# Designing a minibinder against a putative DNA polymerase beta domain

The target is a putative DNA polymerase beta domain protein region from Alphaproteobacteria.

Target sequence: MTDKADIFKKLSTMQDELDEFGIARIGLFGSYARGTPRSDSDIDMLVEFYETPGLIQLAELHIRLEESFGRRVDIATTQMLSADLKDNVLSEVIFDDKTSQA

Starting binder: SLREIYKEIDVPDEALAEDARDLKKLYRDFLAAGFPISEEEREELRQKYDRAMDLLRRYRESGKKSKKLKAEAYVAIHPAITMILRLIRENQ

Predicted complex (target, then binder):
């Protein structure tokens, strides 16, 4: 995975699994969203669930995403961000555009 | 990272308690199953578990009033659960 378009393409191939996890939206932030990843950069994902997840559910998603992408994924959830950090993350996040999945 | 993002977590105490119970059960069941993991992996998991339990205890002792301790406990539970689930998958 070398850029955000590749990441979103991969996410589109697992949409049924993401739906089963109860994910309403998923987006990128951090170095991949800014276009400045290093070769060893983690993929920073912001996940919005329909309902606040338990930590087993979150850990299962975490493992599945790392398995799919073959590298470290760092997950934040919109339900659990502080108000200050939420504004900062949301200002840079690039959400998966459903029209690009066609 | 998760540590910075969850610095001030707004998670209900009941949700934290449920996650703590889940970790305790998962850790107990994992050890009882006898998976063939390395001593290094076993010690790393023990350290993650012990850290989560210590932070949960300190949160309770604060009268459940310290948002910082709540956030630290929540953040510590996640990697412990993740490690257990990953070890199970690797040894199936």
């Amino acid at each position: 995975m070398t850029d955000k378009a590749d990441i979103f393409k991969k996410l589109s191939t697992m949409q049924d699994e993401l739906d089963e996890f109860g994910i309403a939206r998923i987006g990128l932030f951090g170095s991949y969203a800014r276009g400045t990843p290093r070769s060893d950069s983690d993929i920073d994902m912001l996940v919005e669930f329909y309902e606040t997840p338990g930590l087993i559910q979150l850990a299962e998603l975490h493992i599945r995403l790392e398995e799919s992408f073959g590298r470290r994924v760092d997950i934040a959830t919109t339900q659990m961000l502080s108000a200050d950090l939420k504004d900062n993350v949301l200002s840079e996040v690039i959400f998966d555009d459903k029209t690009s999945q066609a | 990272s998760l540590r910075e993002i969850y610095k001030e977590i707004d998670v209900p105490d009941e949700a934290l308690a449920e996650d703590a119970r889940d970790l305790k059960k998962l850790y107990r069941d994992f050890l009882a199953a006898g998976f063939p993991i390395s001593e290094e992996e076993r010690e790393e998991l023990r350290q993650k578990y012990d850290r989560a339990m210590d932070l949960l205890r300190r949160y309770r002792e604060s009268g459940k009033k310290s948002k910082k301790l709540k956030a630290e406990a929540y953040v510590a539970i996640h990697p412990a659960i993740t490690m257990i689930l990953r070890l199970i998958r690797e040894n199936q």

All structures and effects on binding described here come from computation, not experiment.

## Helix 4 and the binder's N-terminus

What does S1I+I81Y+T82V do to the starting design? Binder S1 grazes target D74, while in helix 4, I81 rests on target L55, I56 and A59, and T82 on target I63.

Result: The mutant is predicted to destabilize the complex greatly, and no reliable binding mode emerges. Tyrosine may be too bulky for position 81, though the substitutions cannot be separated.

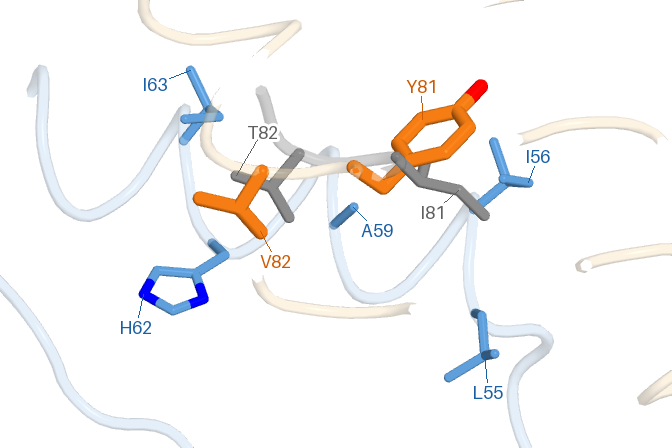
I81Y and T82V near target L55, I56, A59, H62 and I63, with old side chains gray, new ones orange and target residues blue. In every panel, a dashed line is a polar contact in that particular model; a bond that most other predictions lack is treated as absent in the text.

How does L2I+E43R+H78F fare? Binder L2, in helix 1, contacts target I75, H78 meets target L58 and H62, and E43, in helix 3, has no lasting partner.

Result: It is predicted to stabilize the complex and becomes the template for subsequent mutants. I2 adds target D74, F78 adds target L55 and A59, and R43 stays off the interface. Phenylalanine plausibly suits this largely nonpolar patch better than histidine.

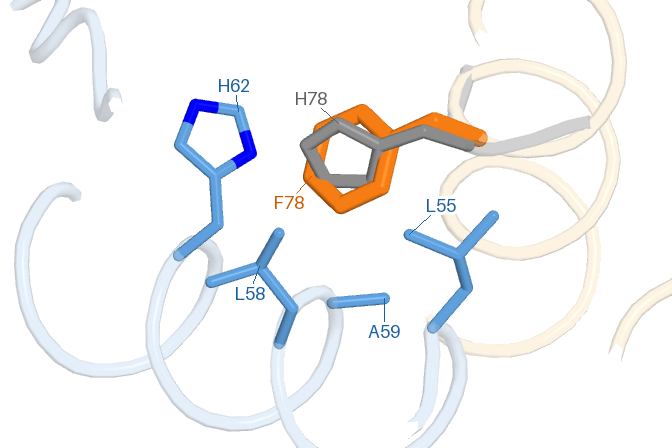
H78F beside target L55, L58, A59 and H62.

What about Y6G+D10L+L85Y? Binder Y6 hydrogen-bonds to the backbone of target I75 and contacts target M80, loop residue D10 pairs its backbone with M80's, and binder L85 covers target A59 and I63.

Result: Strong destabilization is predicted. Y85 also reaches target I56 and E60, but G6 and L10 hardly meet the target, and binder I2 and I5 lose contacts. The losses around helix 1 probably outweigh any gain.

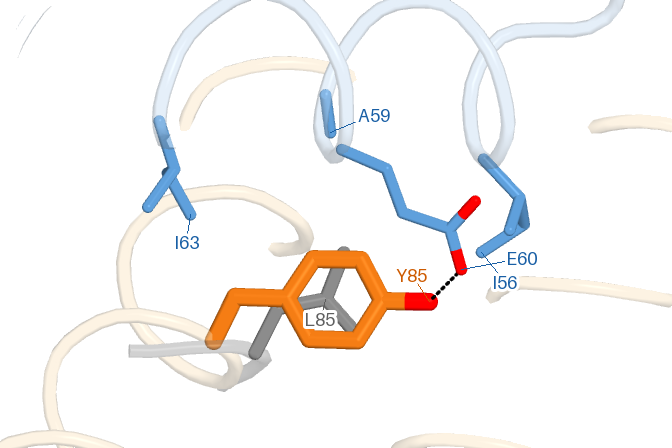
L85Y beside target I56, A59, E60 and I63.

What follows from I9F+R89V? Binder I9, in the loop, touches target M80, and R89 lies against target I63 while forming a salt bridge with E67.

Result: The pair is predicted to destabilize the complex. F9 still meets M80, but short, uncharged V89 gives up both the packing and the salt bridge, the likelier cost.

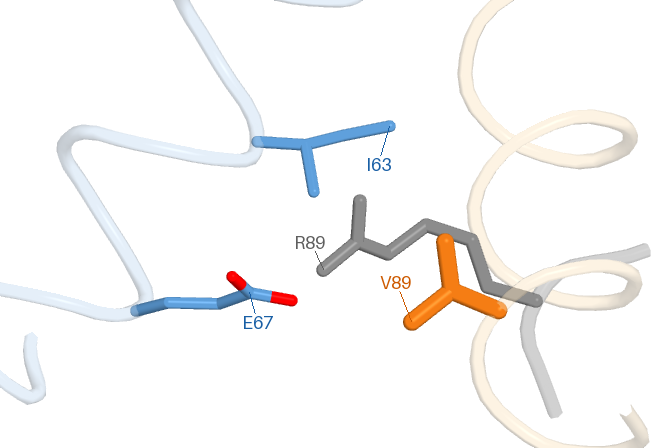
R89V near target I63 and E67.

## Helix 1 and the contacts opposite the target helix

How does the template respond to I5V+E8D+Y74F? Binder I5 nestles among target F29, A76, L81, L85 and V89. Binder E8 skims target M80, S82 and L85, and Y74 contacts target L55.

Result: The model predicts a less stable complex. F74 adds target M80 and D8 only brushes target S82, while V5 keeps just A76 and L81. Valine seems too small to fill this hydrophobic pocket.

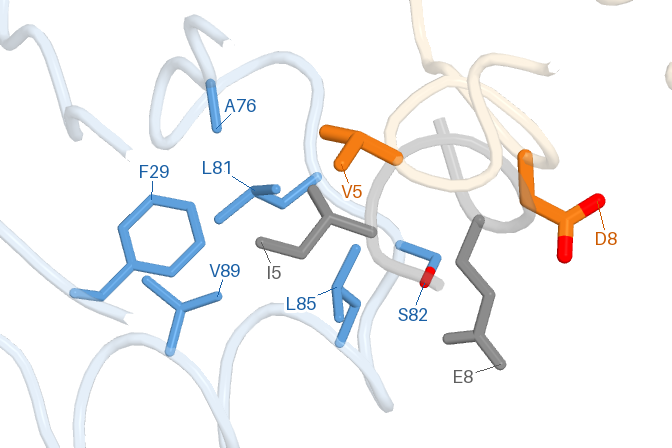
I5V and E8D near target F29, A76, L81, S82, L85 and V89.

What happens with I2V+F78V+R89Y? Binder I2 touches target D74 and I75, F78 spans target L55, L58, A59 and H62, and R89 engages target I63 and E67.

Result: Severe destabilization is predicted, with no dependable placement of the binder. Shrinking two nonpolar side chains while removing a charge may strip away too much at once.

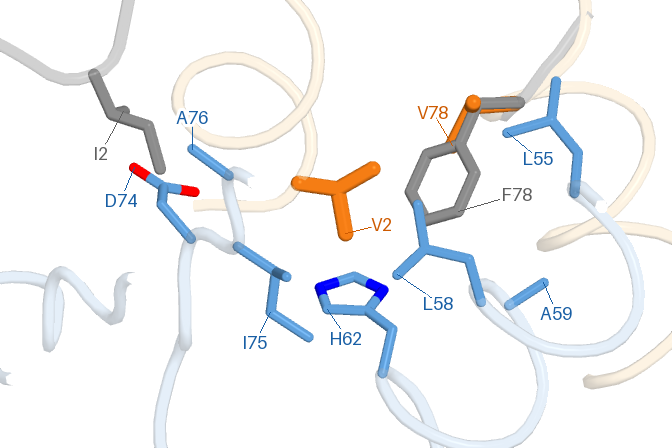
I2V and F78V, overlaid on the template's pose, near target L55, L58, A59, H62, D74, I75 and A76.

And D19G+L85F+R86K? Binder D19, in helix 2, leans on target L55 and hydrogen-bonds to its backbone. Binder L85 covers target A59 and I63, and R86 contacts I63 and pairs with target E66.

Result: This mutant is predicted to destabilize the complex sharply. K86 keeps arginine's partners and F85 adds target I56 and E60, but G19 loses the hydrogen bond, and binder I5 and Y6 shed contacts. The missing bond or the bulky ring may unseat the binder.

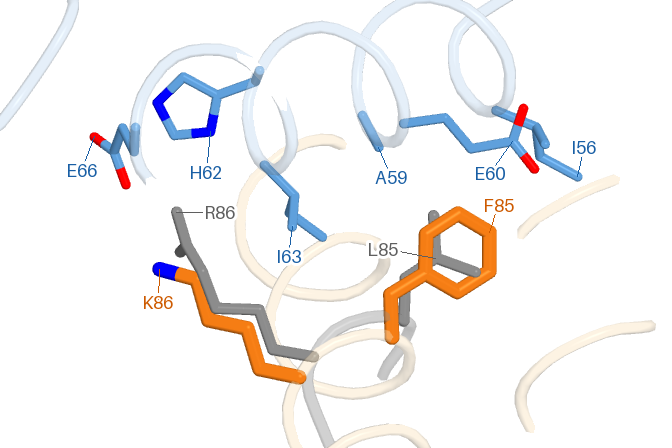
L85F and R86K beside target I56, A59, E60, H62, I63 and E66.

Where does I2F+E4F+D19M lead? Binder I2 sits on target D74 and I75, E4 grazes target L85, and D19 bonds to the backbone of target L55.

Result: The complex is predicted to be far less stable, and the binder shifts. F2 meets target H62 and D74, F4 meets target F29, and M19 touches L55 without the hydrogen bond. Binder I5 loses three pocket partners, perhaps displaced by the new rings.

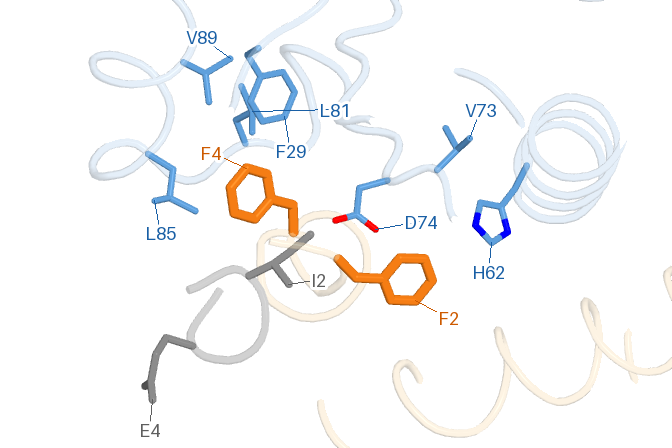
I2F and E4F near target F29, H62, V73, D74, L81, L85 and V89, with the old binder overlaid on the new pose.

## The middle of helix 4

What is the effect of E8R+S66D+T82V? Binder E8 skims target M80, S82 and L85, S66 lies in a loop without steady target contact, and T82 touches target I63.

Result: Predicted stability is essentially unchanged, so the template stays. V82 adds target A59 and H62, R8 only brushes target S82, and D66 finds no partner. The extra packing does not explain the flat outcome.

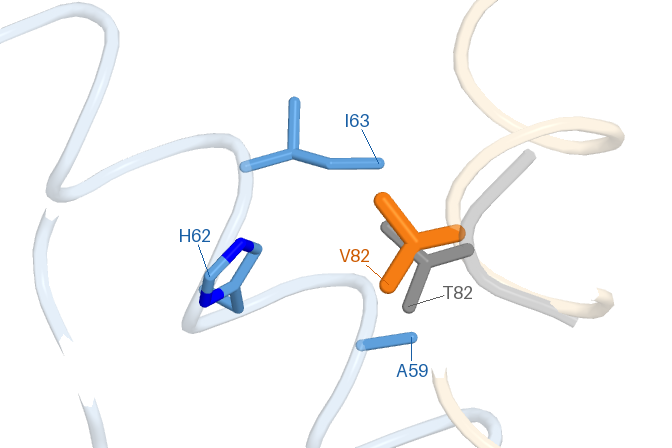
T82V beside target A59, H62 and I63.

What does P79K+T82V do? Binder P79 sits within helix 4 without a regular target partner, and T82 touches target I63.

Result: The pair is predicted to stabilize the complex and is carried forward as the template. V82 contacts target A59 and I63, and binder I81 regains A59. K79 has no steady contact, but removing proline may regularize the helix. Since T82V brought no net gain in the previous mutant, valine alone cannot be credited.

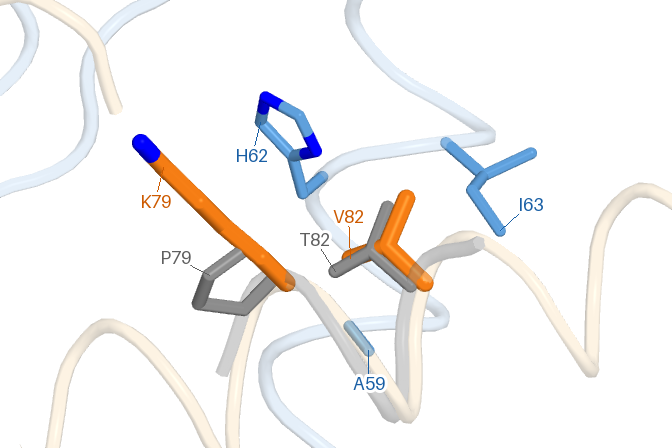
T82V and P79K with target A59, H62 and I63.

## Around target M80 and L55

How does I9L+D10I+I81V compare? In this template, binder I9 grazes target M80, D10 pairs with M80's backbone, and I81 rests on target L55, I56 and A59.

Result: Destabilization is predicted. L9 packs against M80, and I10 keeps the backbone bond and adds target S82. However, V81 retains only L55, and binder Y6 and D19 lose their hydrogen bonds, suggesting that valine underfills position 81.

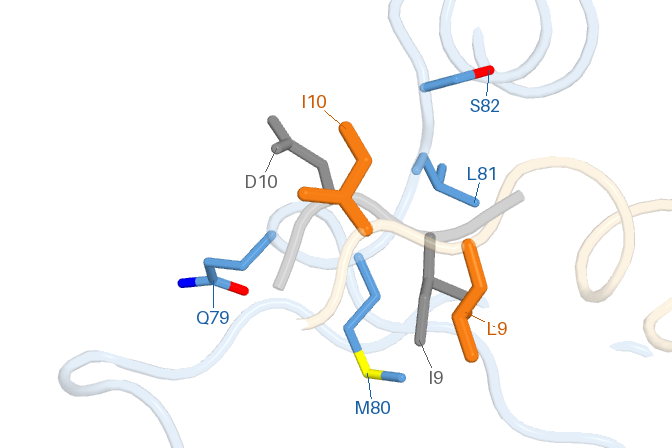
D10I and I9L near target Q79, M80, L81 and S82.

What about Y74S+I77V? Both binder residues lie in helix 4 against target L55, and Y74 also reaches target M80.

Result: These substitutions are predicted to destabilize the complex. V77 keeps L55, but S74 scarcely reaches it, and binder Y6 loses its hydrogen bond. A new bond from binder R86 to target H62 apparently cannot offset the reduced nonpolar cover.

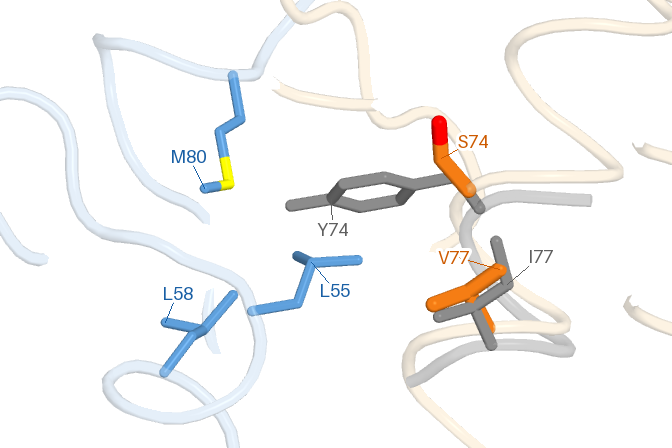
Y74S and I77V near target L55, L58 and M80.

## The far end of helix 4 and the interface rim

What comes of S1A+L85P? Binder S1 now hydrogen-bonds to target D74, and binder L85 covers target A59 and I63.

Result: A large loss of stability is predicted. A1 makes no lasting contact, P85 keeps only I63, and binder I81 loses A59. Proline, lacking a backbone NH, probably distorts the helix.

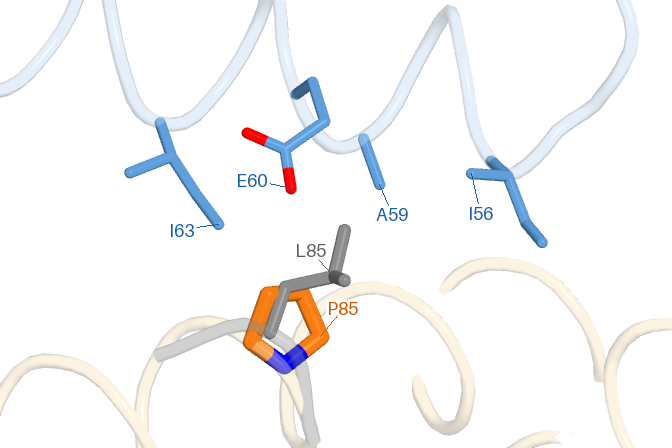
L85P near target I56, A59, E60 and I63.

How does P12S+D19N+R86K behave? Binder P12, in the loop, has no steady partner, D19 bonds to the backbone of target L55, and R86 engages target I63 and E66.

Result: Stability is predicted to stay about level, and the template is kept. S12 remains unengaged, while N19 and K86 preserve the old contacts. Position 19 appears to need a hydrogen-bonding group more than a charge.

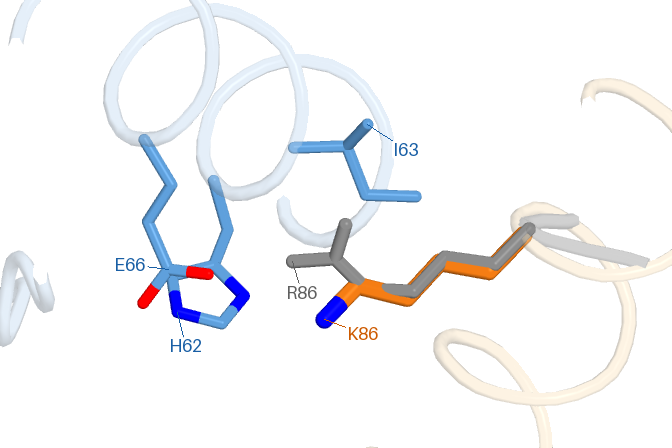
R86K beside target H62, I63 and E66.

What happens with R3H+D22F+L85T? Binder R3 forms a salt bridge with target D44, D22 touches target I56, and binder L85 covers target A59 and I63.

Result: The mutant is predicted to destabilize the complex substantially. H3 loses the bridge, T85 keeps only I63, and although F22 still meets I56, binder D19, I77 and I81 each lose an interaction. Threonine may be too short and polar, but any of the three could contribute.

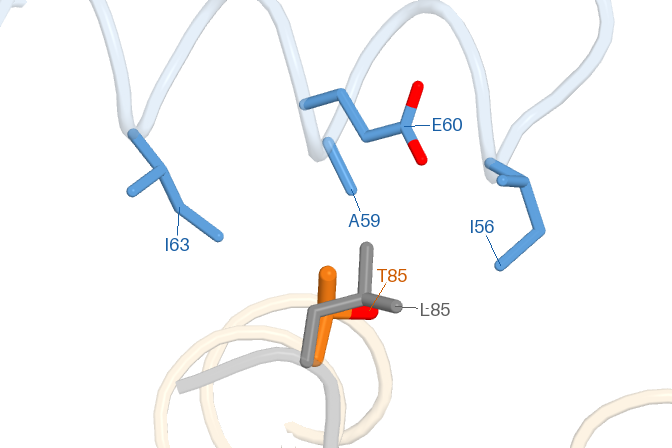
L85T near target I56, A59, E60 and I63.

What does E8N+A71S+R86K do? Binder E8 skims target S82 and L85, A71 in helix 4 has no stable contact, and R86 engages target I63 and E66.

Result: The combination is predicted to stabilize the complex and becomes the template. N8 settles against target L85, which binder I5 trades for target M80, and binder D10 adds target S82. K86 keeps the same partners and S71 gains none, so a better-seated loop is a plausible, unproven cause.

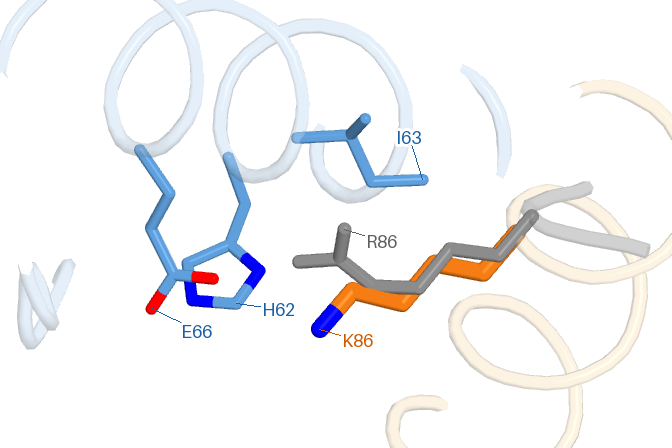
R86K with target H62, I63 and E66.

## What the target wants

The best design carries L2I+E8N+E43R+A71S+H78F+P79K+T82V+R86K. It has a confidently modelled interface and is predicted to form a far more stable complex than the starting design.

Final binder: SIREIYKNIDVPDEALAEDARDLKKLYRDFLAAGFPISEEERRELRQKYDRAMDLLRRYRESGKKSKKLKSEAYVAIFKAIVMILKLIRENQ

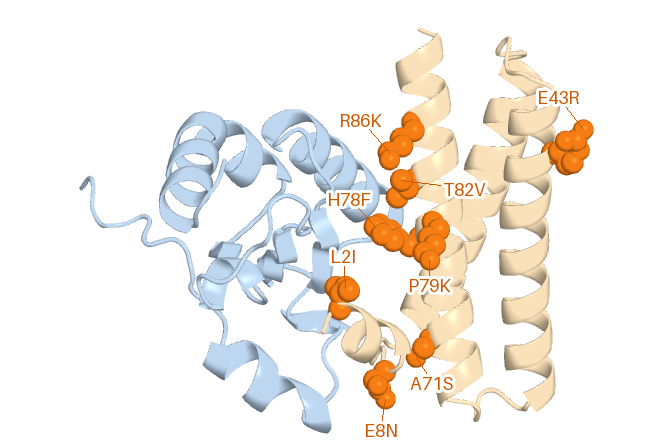
The whole final complex, with the target pale blue, the binder pale orange and side chains that differ from the start as orange spheres.

The predictions favor a nonpolar face on binder helix 4 against target L55, I56, L58, A59, H62 and I63: aromatics at 74 and 78, isoleucine at 77 and 81, valine at 82 and leucine at 85. Beside it, positive side chains at binder 86 and 89 pair with target E66 and E67.

They also favor isoleucine at binder 5, in the pocket around target F29, A76, L81 and V89. Hydrogen bonds to the target backbone frame this packing: binder Y6 to I75, D10 to M80, and aspartate or asparagine at 19 to L55.

Although every mutant combines substitutions, the predicted losses argue against shrinking binder 5, 74, 78 or 81, removing the charge at 89 or the hydrogen bond at 19, and placing proline in helix 4. They also disfavor threonine at 85 and aromatic rings at 81 or 85, even where a ring touches more of the target.